# Side-chain edits in a minibinder against an archease domain-containing protein

The target was an archease domain-containing protein from unclassified Gemmatimonadota.

Target sequence: MGARVAPFFPNSVRLSSTRFLDDPPGRPSVTPYRFVPHTADVAAELRAESERGLYQAGVDALRNLLVGTSPVRSLEQRPIAVRGTDPTERLVRFLGDVLYLYDTERFLPDRVLPLGVSGEPFDPARHHALREVKAVTYHGAAVVPDGDGYRATLVFDV

Starting binder sequence: MTYDELFNETAKKLAEIIENTGYYKLKELDKNSEEYKKIMEKVKKKYEELTKEYQEKLKKLQQ

Predicted starting complex, target first:
Amino acid sequence: MGARVAPFFPNSVRLSSTRFLDDPPGRPSVTPYRFVPHTADVAAELRAESERGLYQAGVDALRNLLVGTSPVRSLEQRPIAVRGTDPTERLVRFLGDVLYLYDTERFLPDRVLPLGVSGEPFDPARHHALREVKAVTYHGAAVVPDGDGYRATLVFDV
Amino acid sequence: MTYDELFNETAKKLAEIIENTGYYKLKELDKNSEEYKKIMEKVKKKYEELTKEYQEKLKKLQQ
Repeated sequence: MGARVAPFFPNSVRLSSTRFLDDPPGRPSVTPYRFVPHTADVAAELRAESERGLYQAGVDALRNLLVGTSPVRSLEQRPIAVRGTDPTERLVRFLGDVLYLYDTERFLPDRVLPLGVSGEPFDPARHHALREVKAVTYHGAAVVPDGDGYRATLVFDV
Repeated sequence: MTYDELFNETAKKLAEIIENTGYYKLKELDKNSEEYKKIMEKVKKKYEELTKEYQEKLKKLQQ
């Protein structure tokens, strides 16, 4: 039997976080200001024998941040271009495009393929959202040779 | 040919398809517009062709 092909994703409704700091503690306050919490960054170290392996490790890290150990199945595919002039740029851009799929259509990634990424849309019967990830950042990101393979650091703005 | 070489070759071809078809413009277009449909048809055709090519090469690697 031939493999099923899913060459495009459905038109998505833009989804955004609806949670912002909008309620300072009650009154009265004697100071005209207060400091409010900010989302902390999360760093991940990745190791792989190839750039492909780094993409997969990064996808696994991002999925874990979004939905923890919720099982994600490779039921659909989405195209993602590998773009950039150096390995760090390629990794950060690739993961940013994966995050964009989650932001816009709640697509959860499973496997990195040369044709993009496979996975499935978020299903509340099977998946539990753990946190928002705002961005995959270039700050602190690095891909370096490590023996016969690669080591990478990524920073997620959560 | 190794799997990593096949992966990189195919990924490069996909990046060219995405660039040349204007796939990223779809984010900004009305799904019902003629431009959306035109780009989507072009992308779908080339994506399916590349998928078939990849699957054939992958099968040969697994022999």

All structures and outcomes described here come from computational prediction rather than measurement.

## 1. I18F

Ile18, in the binder's first helix, lay against Ala81 in a target loop. Replacing it with phenylalanine improved predicted binding, and the edit was kept. The ring reached both Ala81 and target Pro79, while binder Ala11 gained contact with target Val82. The larger side chain probably covered this nonpolar patch more fully.

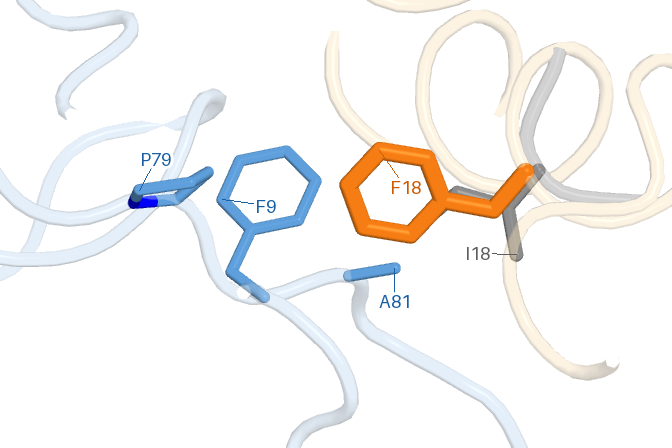
I18F near target Phe9, Pro79 and Ala81, with the old side chain gray, the new one orange and target residues blue. The close-ups each come from a single predicted structure, whose polar contacts are dashed; the description keeps to bonds found in a majority of the models.

## 2. Y3A+F7P+A15R+F18L

In the first helix, Tyr3 touched target Arg52, and Phe7 nestled among target Arg52, Tyr55, Val112, Leu113 and Pro114. Ala15 grazed target Ala81 and Val82, and Phe18 covered Pro79 and Ala81.

Predicted affinity fell sharply. The binder shifted, Ala3 and Pro7 made no lasting contact, and Leu18 retained only Pro79, although Arg15 met Ala81 and hydrogen-bonded to the Val82 backbone. Proline, which removes the ring and disrupts helices, was a plausible but unisolated cause.

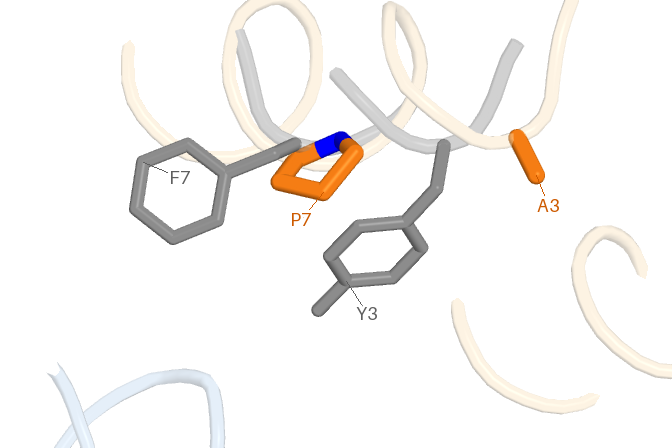
F7P and Y3A, with no target residue near enough to be drawn.

## 3. F7W+Y24N+V43L+Y54R

This trial altered Phe7 in its site beside target Arg52, second-helix Tyr24 against target Arg83, and two third-helix residues: Val43, which had no regular target contact, and Tyr54, against target Pro114.

By the model, this variant was far less likely to bind than the best design so far. It could not be placed reliably, leaving its contacts unknown. Tryptophan may have crowded the Phe7 site, but the loss of either tyrosine could also have mattered.

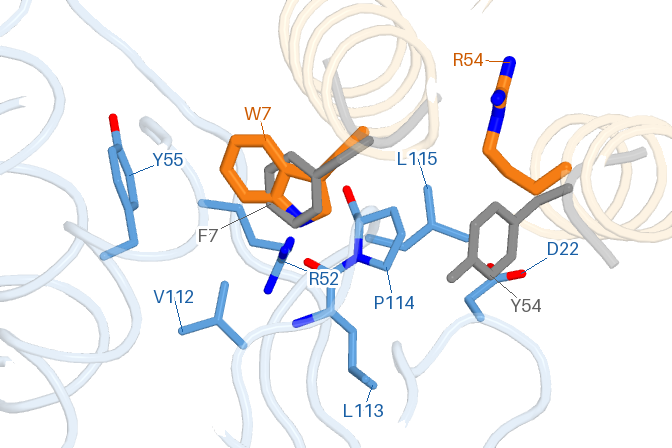
F7W and Y54R, with target residues including Arg52, Tyr55, Val112 and Pro114.

## 4. A11S

Ala11, midway along the first helix, rested on target Val82. With serine there, predicted affinity rose, and this variant became the best design so far. Ser11 preserved the contact and added a hydrogen bond to the Val82 backbone. A small hydroxyl-bearing side chain apparently suited a loop whose backbone offered a partner at close range.

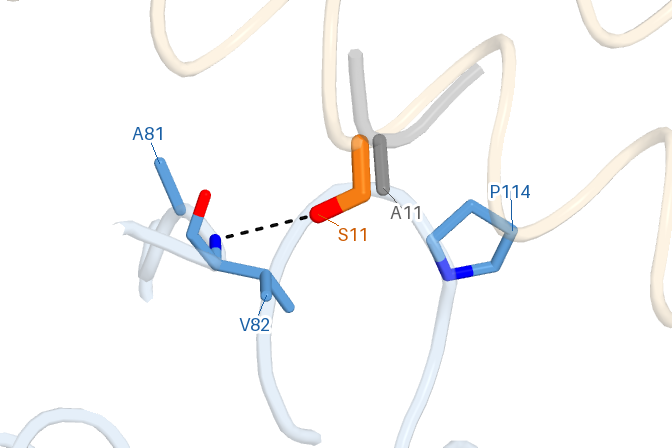
A11S beside target Ala81, Val82 and Pro114.

## 5. F7M+K27D+Y47F+L50I

Alongside Phe7 in its site by target Arg52, this trial changed second-helix Lys27, which touched target Tyr100, and third-helix Tyr47 and Leu50, which both touched target Leu115. Tyr47 also met target Pro79 and hydrogen-bonded to the Leu115 backbone.

Predicted binding was greatly reduced, and no dependable arrangement of the complex emerged. Flexible methionine may have been a poor substitute for the ring, though the edits could not be judged separately.

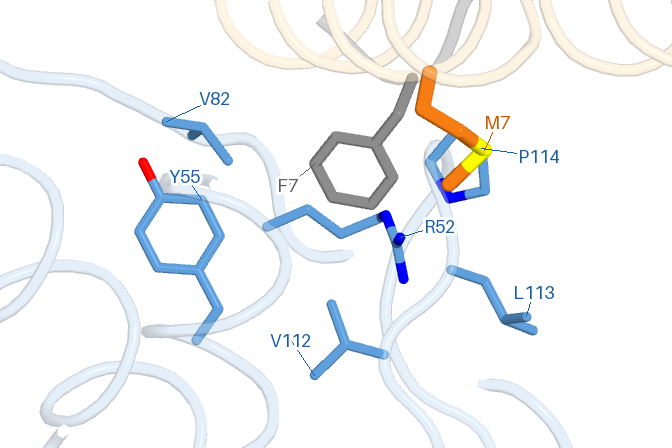
F7M, overlaid on the earlier pose, with target residues including Arg52, Tyr55 and Pro114.

## 6. T51S

Thr51, in the third helix, leaned on target Leu115. Shortening it to serine left predicted binding essentially unchanged, and threonine was retained. Ser51 only brushed Leu115, and binder Tyr47 lost its hydrogen bond to that residue's backbone. Neither the methyl group nor that bond seemed to contribute much.

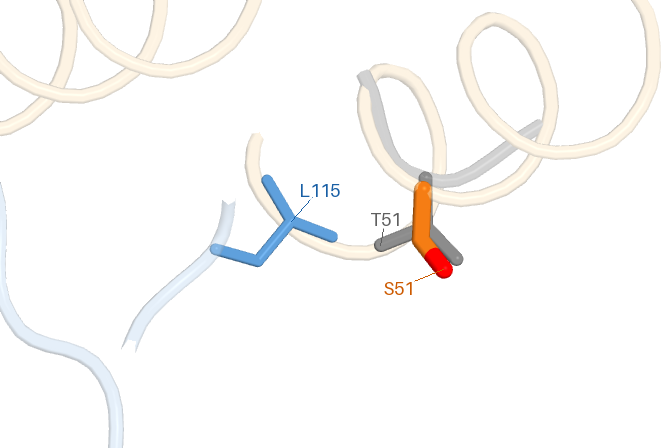
T51S beside target Leu115.

## 7. S11V

Valine replaced Ser11, which touched target Val82 and hydrogen-bonded to its backbone. The model rated this variant less likely to bind. Val11 contacted target Val82 and Pro114, but its side chain could not form the bond. The binder moved, separating its Asp4 from target Ser50 and its Phe18 from target Pro79. Extra nonpolar contact apparently did not compensate for the hydroxyl.

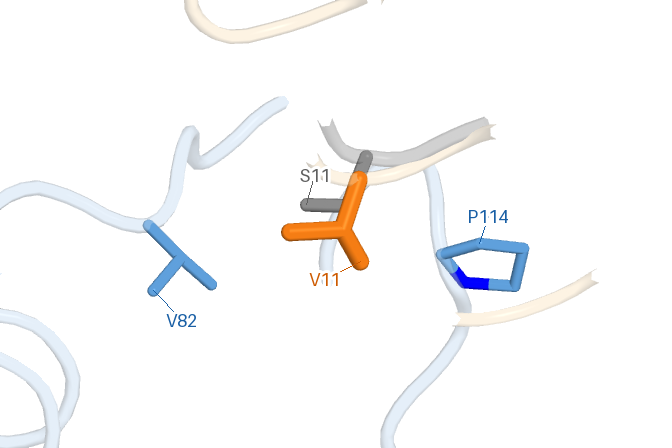
S11V with target Val82 and Pro114.

## 8. F7L

Phe7, which spanned target Arg52, Tyr55 and Val112 to Pro114, was changed alone to leucine. Predicted affinity dropped steeply. Leu7 reached only Arg52 and Pro114, and in the altered pose binder Tyr3 and Asp4 lost their hold on Arg52. Hydrophobicity alone seemed insufficient: the broad, flat ring probably both filled the site and positioned the start of the helix.

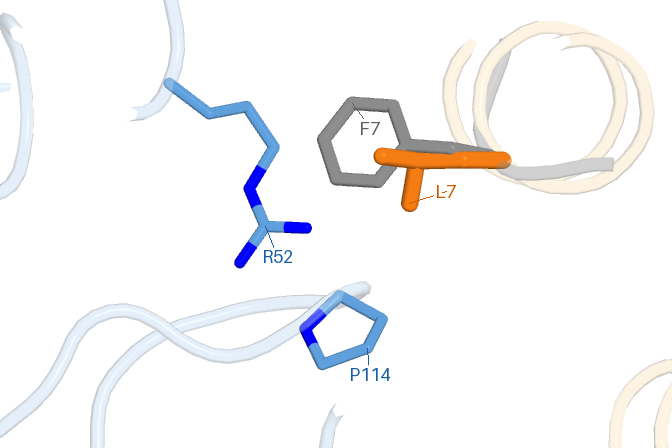
F7L with target Arg52 and Pro114.

## 9. D4N+Y23F+Y24D+Y47F

First-helix Asp4 formed a salt bridge with target Arg52 and a hydrogen bond with target Ser50. Second-helix Tyr23 skimmed target Pro79, Tyr24 lay on target Arg83, and Tyr47 met target Pro79 and Leu115, bonding to the latter's backbone.

Together, the edits reduced predicted binding severely. In a shifted complex, Asn4 hydrogen-bonded to Arg52, Phe23 touched target Phe8, Asp24 formed a salt bridge with Arg83, and Phe47 kept only its packing. Losing the charge at position 4 may have outweighed the new salt bridge, but this was not tested alone.

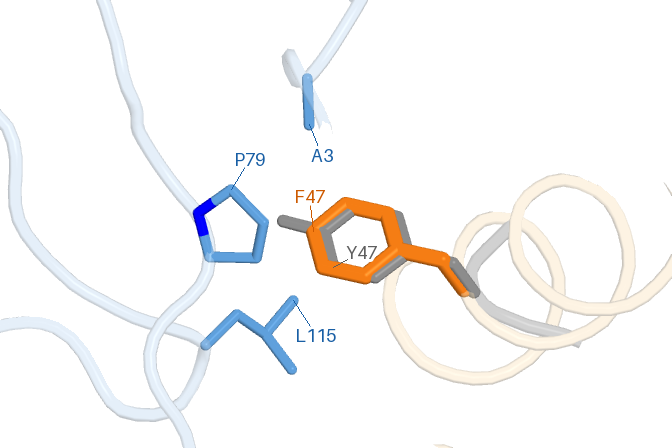
Y47F with target Ala3, Pro79 and Leu115.

## 10. Y54P

Tyr54, late in the third helix, rested against target Pro114. Substituting proline lowered predicted affinity. Pro54 had no persistent target contact, and the binder repositioned, losing the bond from its Tyr47 to the target Leu115 backbone. Either the missing aromatic surface or distortion of the helix could have been responsible.

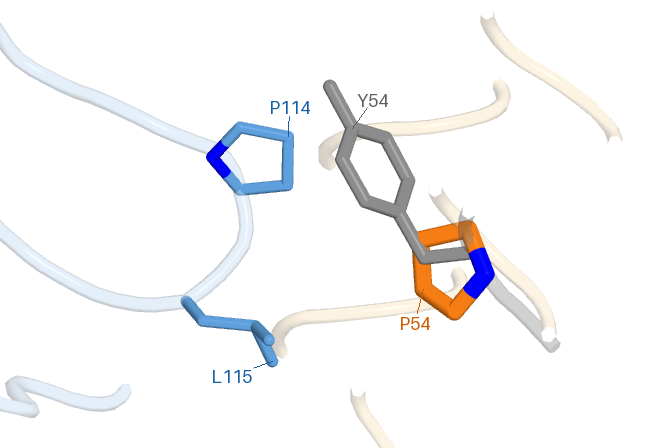
Y54P with target Pro114 and Leu115.

## 11. F18W

Phe18, over target Pro79 and Ala81, was enlarged to tryptophan. Predicted binding was reduced. Trp18 touched the same residues, but the pose changed and binder Ser11 switched its hydrogen bond from the backbone of target Val82 to that of Pro114. The bulkier ring probably displaced the helix without reaching any useful new surface.

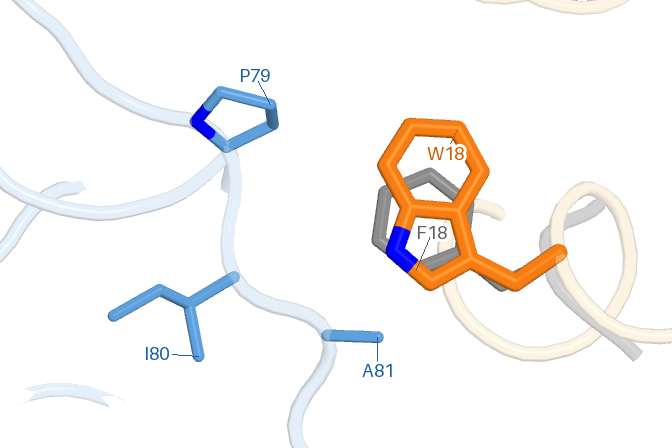
F18W with target Pro79, Ile80 and Ala81.

## 12. D4V

Valine took the place of Asp4, the partner of target Ser50 and Arg52. This made the binder much less likely to bind, by the model. Val4 did not engage the target, and as the binder moved, Phe7 lost target Tyr55 and Val112 while Ser11 lost its bond to target Val82. The carboxylate, suited to both the arginine's charge and the serine's hydroxyl, appeared to anchor this end of the helix.

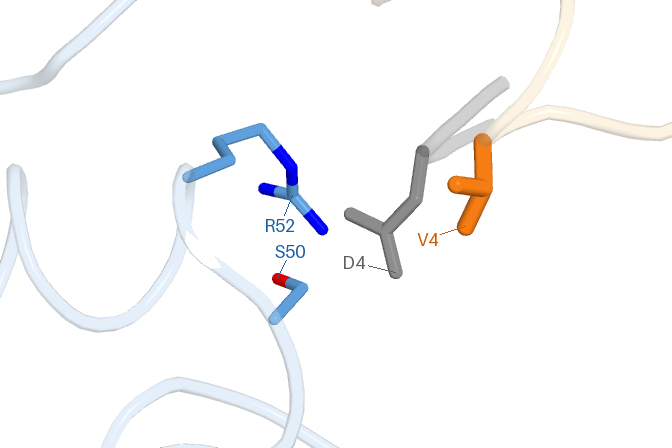
D4V with target Ser50 and Arg52.

## 13. L14N+G22N+Y24L+T51S

First-helix Leu14 contacted target Ala81 and Leu115, while Gly22, in a binder loop, had no stable target partner. Tyr24 touched target Arg83, and Thr51 touched Leu115.

Predicted affinity fell. Asn14 still met Ala81 and hydrogen-bonded to the backbones of target Ile80, Pro114 and Leu115, but the binder shifted and Ser11 left target Val82. Asn22 and Leu24 made no sustained contact, and Ser51 grazed Leu115. Since T51S alone had been neutral, the other edits were likelier causes, and the new hydrogen bonds did not offset the loss.

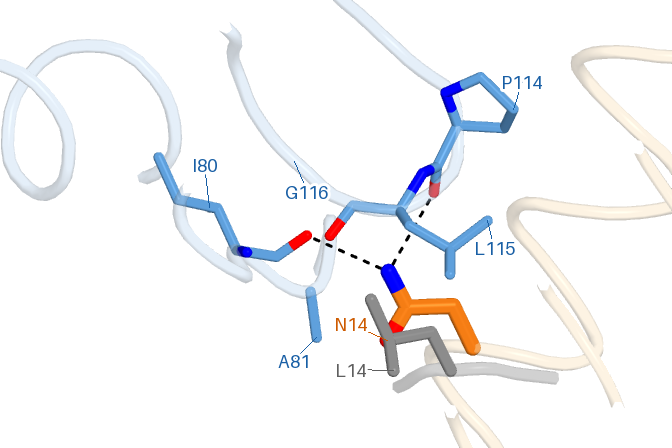
L14N with target residues including Ile80, Ala81, Pro114 and Leu115.

## 14. L14I

Leu14, between target Ala81 and Leu115, was exchanged for its isomer isoleucine. The result was a large reduction in predicted binding. Ile14 had the same partners, but the pose moved and binder Ser11 lost its bond to target Val82. Branching nearer the backbone may have spoiled a close fit, although the contacts did not explain the size of the effect.

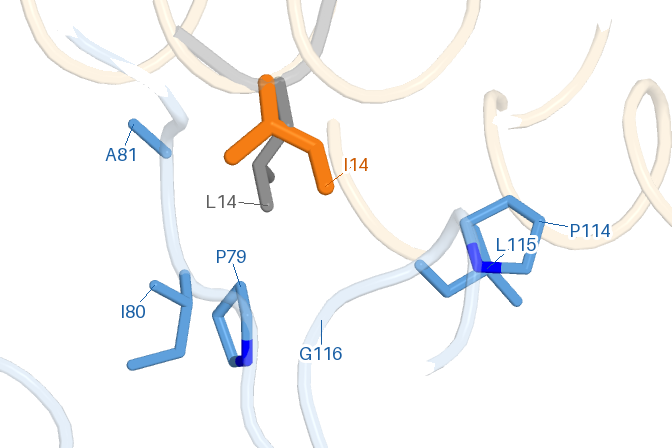
L14I with target residues including Pro79, Ala81 and Leu115.

## 15. L14F

The same leucine, against target Ala81 and Leu115, was next changed to phenylalanine. Predicted affinity declined markedly. Phe14 additionally reached target Pro79 and Ile80, but in the displaced binder Thr10 lost target Leu115, Ser11 lost its bond to target Val82, and Phe18 lost Pro79. The ring probably gained its own contacts by pushing its neighbours out of theirs.

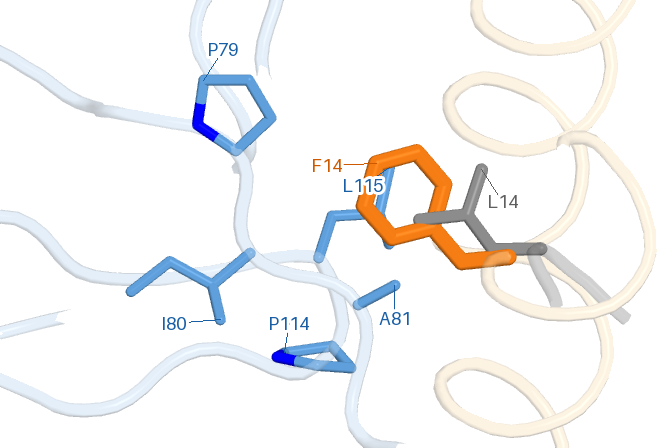
L14F with target residues including Pro79, Ile80, Ala81 and Leu115.

## 16. F18M

Methionine replaced Phe18 on target Pro79 and Ala81. Predicted binding stayed about the same, so phenylalanine remained. With some movement of the binder, Met18 touched both residues and target Ile80. This patch seemed to need sufficient nonpolar reach without excess bulk, rather than an aromatic ring specifically.

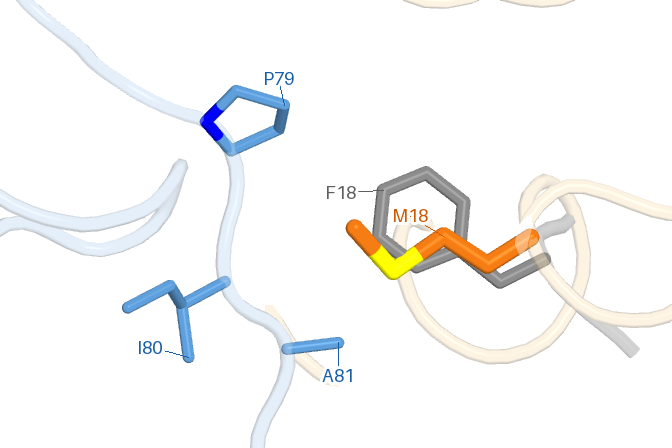
F18M with target Pro79, Ile80 and Ala81.

## 17. S11E

Ser11, bonded to the target Val82 backbone, was changed to glutamate. The variant was less likely to bind in the model. Glu11 touched Val82 without the bond, and a change in pose broke the contacts of binder Tyr3, Asp4 and Phe7 with target Arg52, Ser50 and Tyr55, respectively. A long, charged side chain was probably ill suited to this close, largely nonpolar spot.

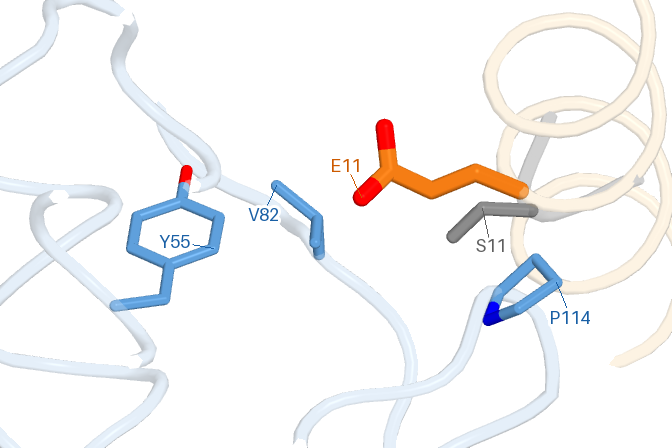
S11E with target Tyr55, Val82 and Pro114.

## 18. K12A+A15L+K38E+Y47I

Lys12 and Lys38, in the first and third helices, had no consistent target contacts. Ala15 lightly touched target Ala81 and Val82, while Tyr47 met target Pro79 and Leu115 and bonded to the latter's backbone.

Predicted binding improved, and all four edits were kept. The pose adjusted, with Leu15 lying against target Ala81 and Arg83, Ile47 retaining only Pro79, and Ala12 and Glu38 still unengaged. Fuller coverage of the loop by Leu15 was a plausible explanation, but no single edit could be credited.

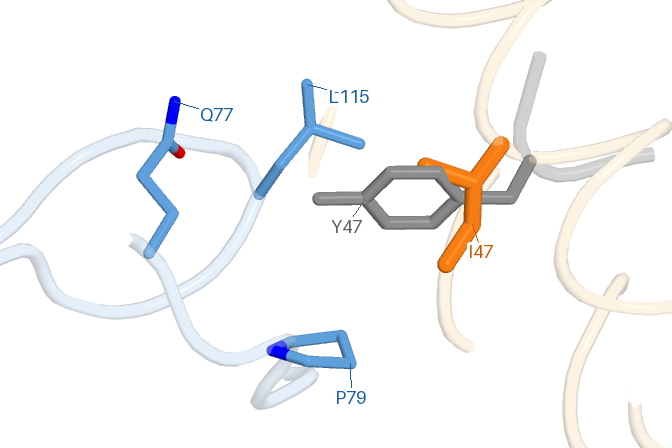
Y47I with target Gln77, Pro79 and Leu115.

## The final design and what the target favors

The best design overall carried A11S+K12A+A15L+I18F+K38E+Y47I. Its predicted binding was far better than that of the starting design, and its interface was modelled with confidence.

Final binder sequence: MTYDELFNETSAKLLEIFENTGYYKLKELDKNSEEYKEIMEKVKKKIEELTKEYQEKLKKLQQ

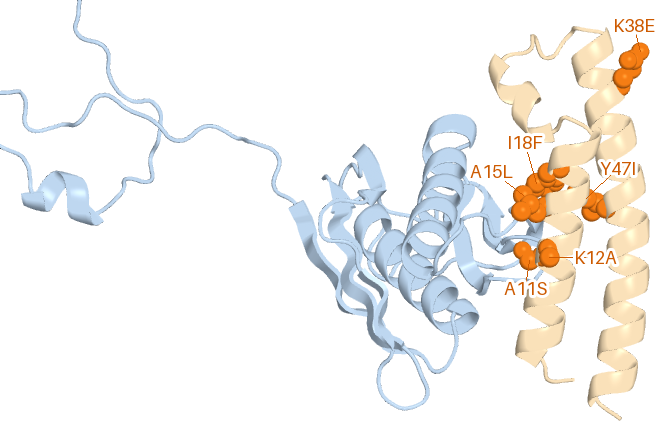
The final complex, with the target pale blue, the binder pale orange and side chains that differ from the start as orange spheres.

The predictions favored an interface carried mainly by the binder's first helix. They favored aspartate at position 4 for target Ser50 and Arg52, phenylalanine at 7 for the site around target Tyr55 and Val112 to Pro114, and a small hydrogen-bonding serine at 11 for the target Val82 backbone. Position 14 preferred leucine's particular shape between target Ala81 and Leu115, while 18 accepted phenylalanine or methionine over target Pro79 and Ala81.

In the third helix, tyrosine at 54 was preferred to proline beside target Pro114, position 51 tolerated serine, and the backbone bond from Tyr47 appeared dispensable. Binder Leu15 and Ile47 were supported only as part of a combined change.

The predictions argued against replacing the carboxylate at 4 or the ring at 7 with aliphatic groups, placing valine or glutamate at 11, reshaping the leucine at 14, or enlarging 18 to tryptophan. Added contacts at one position were generally unfavorable when they cost the Ser11 hydrogen bond and dislodged neighbouring side chains.